Client: The target is a YodC family protein from Pseudomonas: MRNILKGDVVRLKSGGPLMTVGNLKDQRAVLGFSASTFAFCQWFENEQLMERWFDSAALQPADHDTQETPRL

The starting nanobody, numbered sequentially along its chain, is: QVQLQESGGGLVQAGGSLRLTCALSERIDDNFVLGWFRQPPGKEREFVASLRVLIGLTHYTDSVKGRFTISRDNAENTLYLQMNSLKTEDTAVYYCAAVKYSDDDSLDLKIYWGQGTQVTVSS

Consultant: The structures and effects I describe come from a prediction model, not measurement, and may not reflect real binding.

Client: Should I expect the nanobody mutations Y101R and D108N to leave binding intact, or change it?

Consultant: Change it, much for the worse, the model predicts. In CDR3, Y101 lies against the target's Q27, R28 and V30 and hydrogen-bonds to R28's backbone, while D108 only grazes R28. The variant has no reliable docking. Adding positive charge and removing negative charge near an arginine may be unfavorable, but neither mutation can be blamed alone.

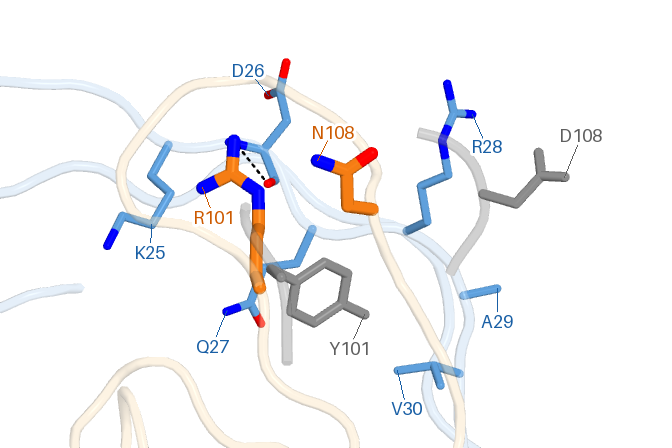
Y101R and D108N near target residues K25 to V30, with old side chains gray, new ones orange and the target's residues blue. Each close-up shows one of several predicted models, with close polar atoms joined by dashes; the description keeps to bonds found in a majority of the models.

Client: What's the predicted effect of L54I with L107G?

Consultant: Positive, so this becomes the incumbent. In CDR2, I54 keeps leucine's contacts with target K25, F38 and W53. In CDR3, G107 keeps a hydrogen bond to target R28 that needs only the nanobody's backbone. Elsewhere, nanobody D30 gains hydrogen bonds to target Q27 and W53, and nanobody R52 gains one to R28's backbone, though I111 loses touch with target L31. The loops may settle better, through either mutation or both.

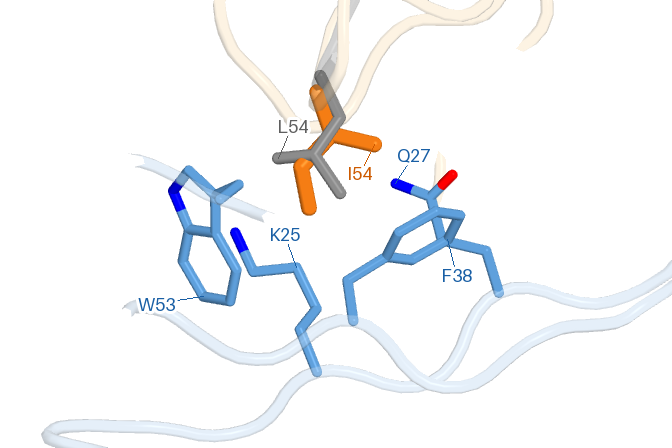
L54I beside target K25, Q27, F38 and W53.

Client: Sort Y101K with S106T into one of three bins: stronger binder, weaker binder, or no change.

Consultant: Weaker binder, as modelled. Lysine keeps none of tyrosine's steady contacts with target Q27, R28 and V30. Position 106, also in CDR3, has no lasting contact either way, so losing the ring is the likelier cause.

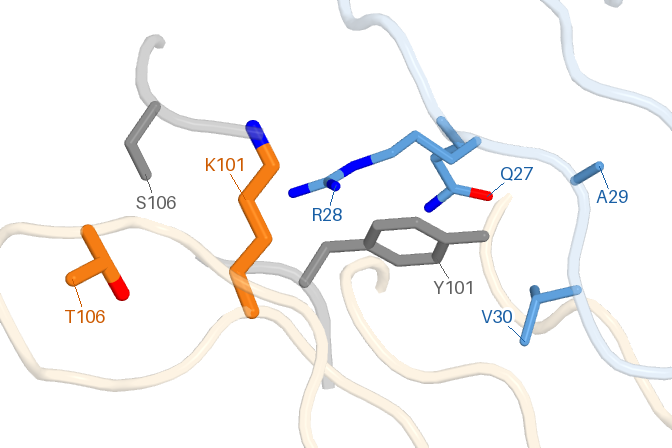
Y101K and S106T with target Q27, R28, A29 and V30.

Client: How would R52W change the interaction with the target?

Consultant: It would weaken it greatly, by prediction. The nanobody's R52, in CDR2, rests against target F33 and F38 while hydrogen-bonding to Q27 and the backbones of R28 and S34. A rigid, bulky tryptophan probably cannot reproduce that reach, and no dependable complex emerges.

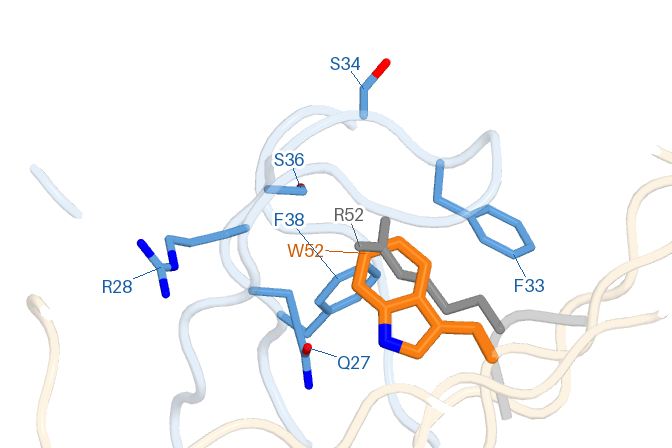
R52W among target Q27, R28, F33, S34 and F38.

Client: Should I expect R52L to preserve binding, or change it?

Consultant: Expect a change for the worse. Leucine touches target Q27, F33 and F38, but its side chain cannot hydrogen-bond. Nanobody D30 also loses its bond to Q27, while L109 picks up target V30. Hydrophobic contact alone seems insufficient here.

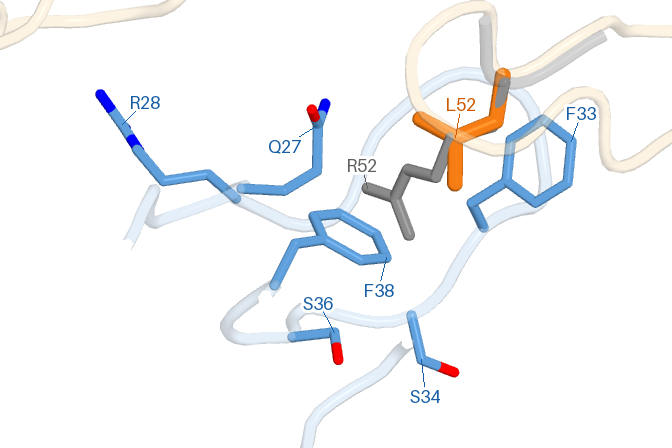
R52L among target Q27, R28, F33, S34 and F38.

Client: What does L57V do to predicted binding?

Consultant: Positive, and it makes the new incumbent. This CDR2 position sits against target F33 with either leucine or the smaller valine, so the contacts don't explain the gain.

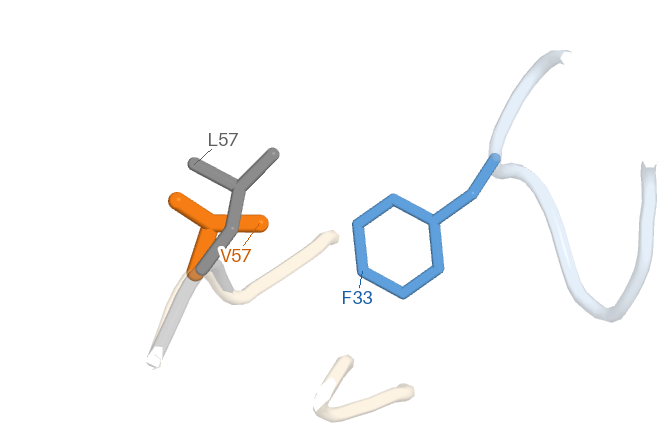
L57V next to target F33.

Client: Which bin for D30S with V57L: stronger, weaker, or no change?

Consultant: A stronger predicted binder, and the next incumbent. In CDR1, S30 keeps the backbone bond to target Q27 and trades aspartate's hydrogen bond to W53 for one to K25. Leucine returns to position 57, still against target F33. The design now differs from the second step's only by D30S, so serine appears helpful in that setting.

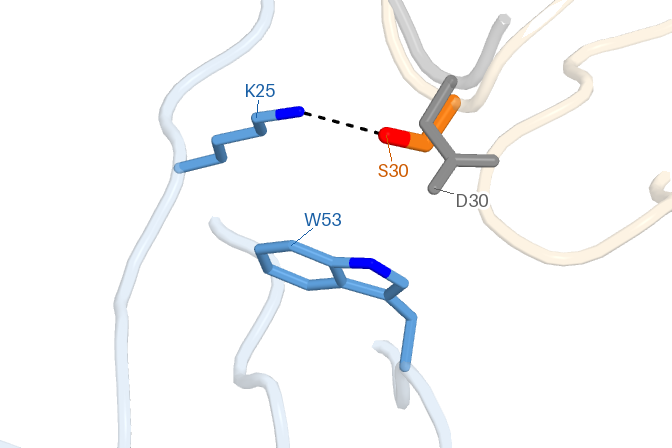
D30S with target K25 and W53.

Client: How would L57R with D105T alter the interaction?

Consultant: It would weaken it sharply, according to the model, which finds no convincing placement. Arginine puts a charge where leucine met target F33, and threonine removes one from a CDR3 residue that just brushes target D26. I suspect the first, but this step doesn't separate them.

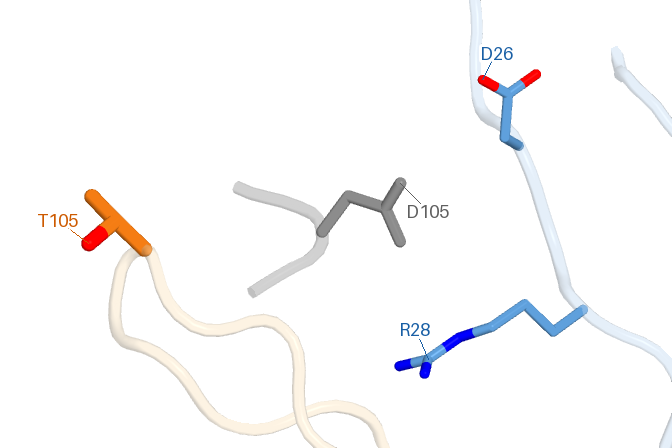
D105T near target D26 and R28, with the variant laid onto the earlier design's pose.

Client: Would R52I with L57S leave binding intact, or change it?

Consultant: Change it, with a large predicted loss. I52 touches target Q27, F33 and F38 but lacks arginine's hydrogen bonds, and S57 hardly reaches F33. Nanobody S30 also loses its bonds to K25 and Q27, and Y101 no longer rests against R28. Weakening CDR2 seems to loosen the other loops too.

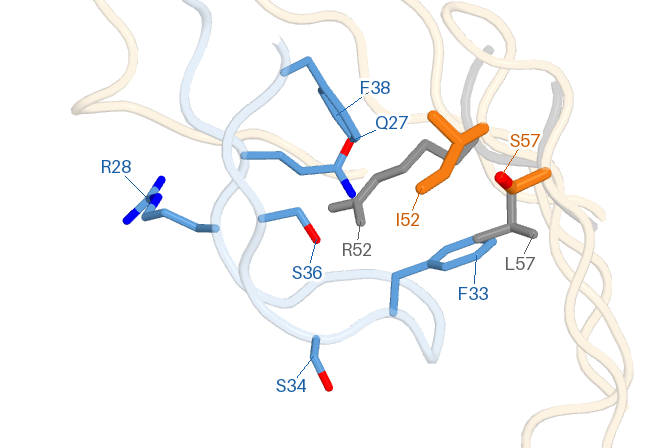
R52I and L57S around target Q27, R28, F33, S34 and F38.

Client: A verdict on the expected effect of S50Y with I54V?

Consultant: Negative, and heavily so. In CDR2, little S50 nestles against target L31 and F33 and hydrogen-bonds to L31's backbone, so tyrosine may simply not fit. Valine also shortens the side chain facing K25, F38 and W53. With no trustworthy complex, I can't apportion the loss.

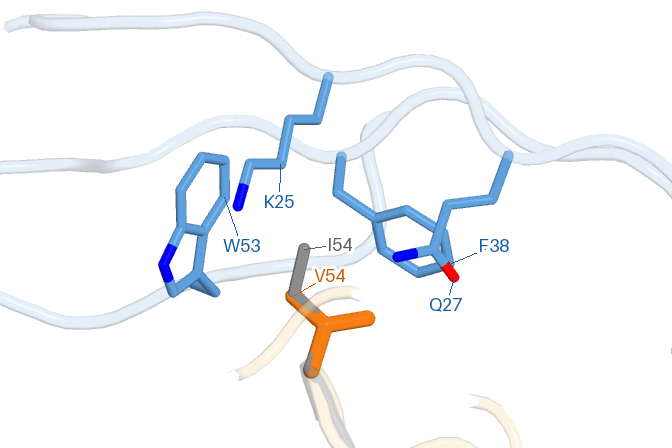
I54V by target K25, Q27, F38 and W53, with the variant laid onto the earlier design's pose.

Client: Sort L109Y: stronger binder, weaker binder, or no change.

Consultant: No appreciable change is predicted, so the incumbent stays. This CDR3 residue shifts its contact from target R28 to V30, and neighboring D108 gains a salt bridge with R28. The gains and the loss may cancel.

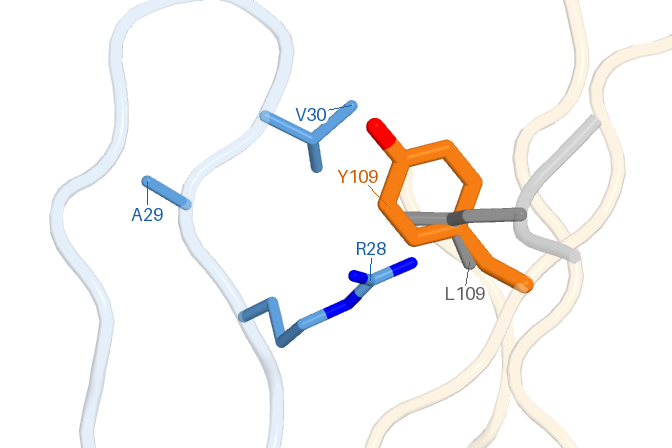
L109Y beside target R28, A29 and V30.

Client: How would L51M with Y101R affect the interaction?

Consultant: It would weaken it severely in the model, leaving no credible docking. L51, in CDR2, only skims target F33, whereas Y101 supports Q27, R28 and V30. Each variant with a positive residue at 101 has fared poorly, which suggests that change matters most, though it never comes alone.

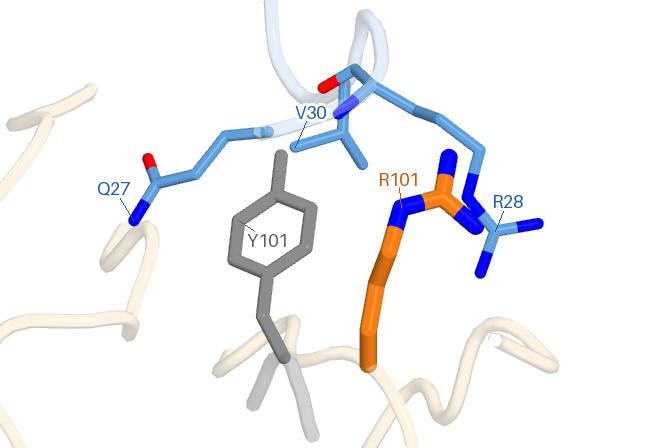
Y101R by target Q27, R28 and V30, with the variant laid onto the earlier design's pose.

Client: Should I expect binding to stay intact with I55P, or change?

Consultant: Expect it to change, far for the worse. I55, in CDR2, lies against the target's aromatic F38, W53 and F54. Proline offers less hydrophobic reach and constrains the backbone, either of which could explain why the model can no longer place the nanobody reliably.

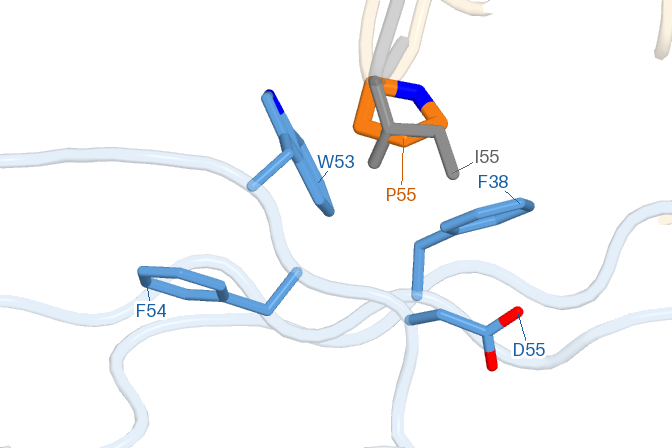
I55P facing target F38, W53, F54 and D55.

Client: What's the predicted effect of S30D with H59L?

Consultant: Neutral, so neither is kept. D30 trades the bond to target K25 back for one to W53, retaining the backbone bond to Q27. In CDR2, L59 covers target G32 and F33 as histidine does. Either serine's advantage is modest or L59 offsets its loss.

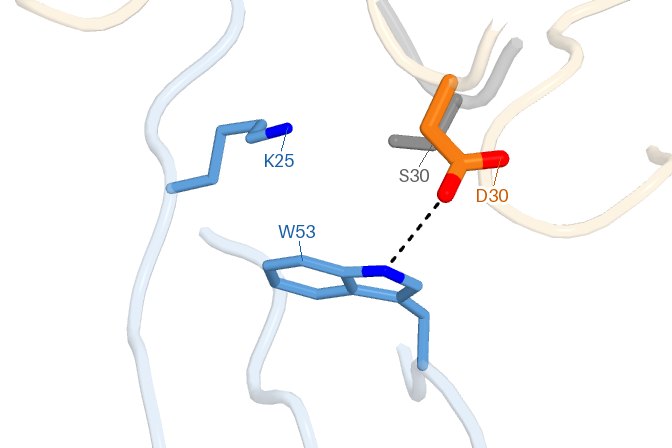
S30D with target K25 and W53.

Client: Where does L51Y go: stronger, weaker, or no change?

Consultant: Essentially no change in predicted binding, and the incumbent holds. Both side chains make only glancing contact with target F33, which probably explains why the extra bulk is tolerated.

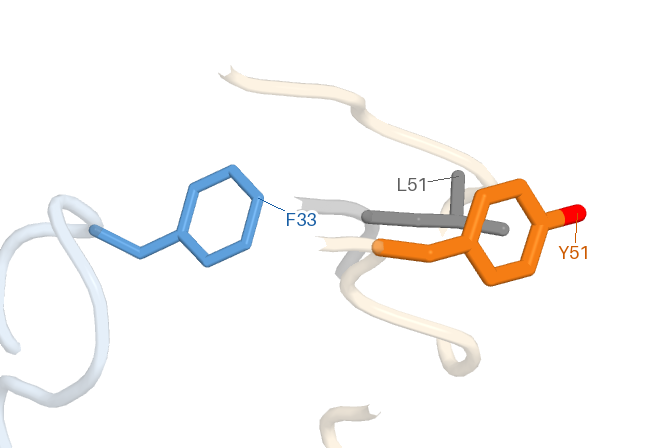
L51Y near target F33.

Client: How would R52I with Y101F change the interaction?

Consultant: The prediction is that it would weaken it drastically, with no well-defined complex. Isoleucine gives up arginine's bonds to target Q27 and S34's backbone. Phenylalanine keeps the ring but drops the hydroxyl that may bond to R28's backbone. Since other replacements of nanobody R52 already hurt, this says little about F101 itself.

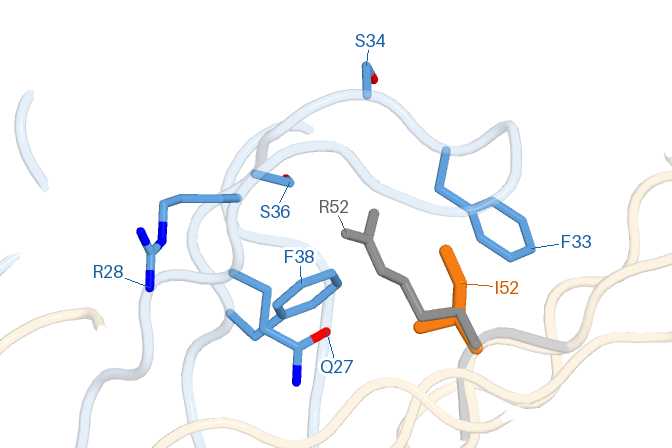
R52I among target Q27, R28, F33, S34 and F38, with the variant laid onto the earlier design's pose.

Client: Should I expect L57I to leave binding intact, or change it?

Consultant: Change it, very much for the worse, as computed. The nanobody docks differently, and I57 has no stable target contact where leucine met F33. Branching near the backbone is an inadequate explanation, because valine shares it and did well earlier. The contacts don't reveal the cause.

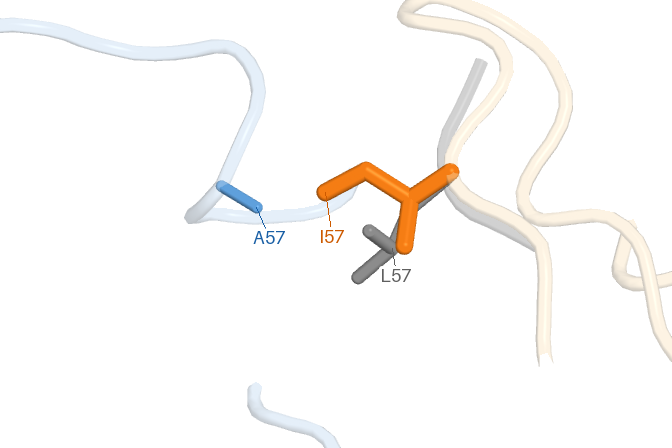
L57I with target A57, with the old binder laid onto the new pose.

Client: Which design comes out best overall?

Consultant: The seventh step's, carrying D30S, L54I and L107G. Its predicted binding is far better than the starting design's, with moderate confidence in the interface. Its sequence is: QVQLQESGGGLVQAGGSLRLTCALSERIDSNFVLGWFRQPPGKEREFVASLRVIIGLTHYTDSVKGRFTISRDNAENTLYLQMNSLKTEDTAVYYCAAVKYSDDDSGDLKIYWGQGTQVTVSS

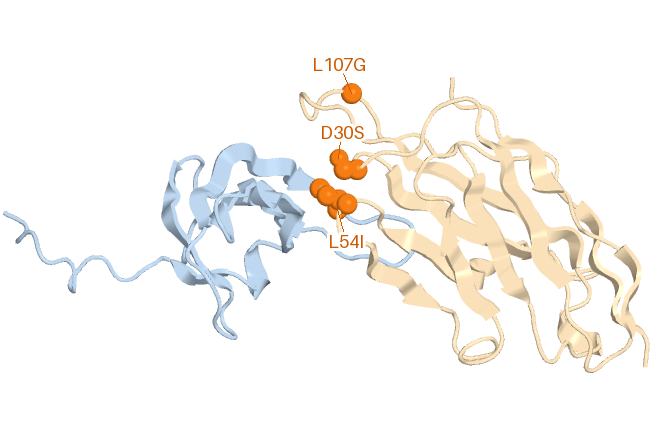
The final complex, target pale blue and nanobody pale orange, with side chains that differ from the start as orange spheres.

Client: So what does this target want from a binder?

Consultant: The predictions favor hydrophobic cover for the target's loop at V30, L31 and F33 and its strand residues F38, W53 and F54, secured by hydrogen bonds around K25, Q27 and R28.

On the nanobody, V33, F37 and V99 cover that loop, while I54 and I55 meet the aromatic strand residues. Arginine at 52 is the clearest preference, apparently because it combines nonpolar contact with hydrogen bonding. Position 57 does well with leucine or valine against target F33. The predictions also support keeping tyrosine at 101 and a small serine at 50, though both change only alongside other mutations. Serine at 30 joins N31 in bonding to target K25, and glycine suffices at 107, where the backbone makes the contact. Positions 51, 59 and 109 tolerate the substitutions tried, without net gain.

The predictions disfavor hydrophobic replacements at 52, proline at 55 and isoleucine at 57. On the less direct evidence of paired mutations, they also argue against positive charge at 101, arginine or serine at 57, and bulk at 50.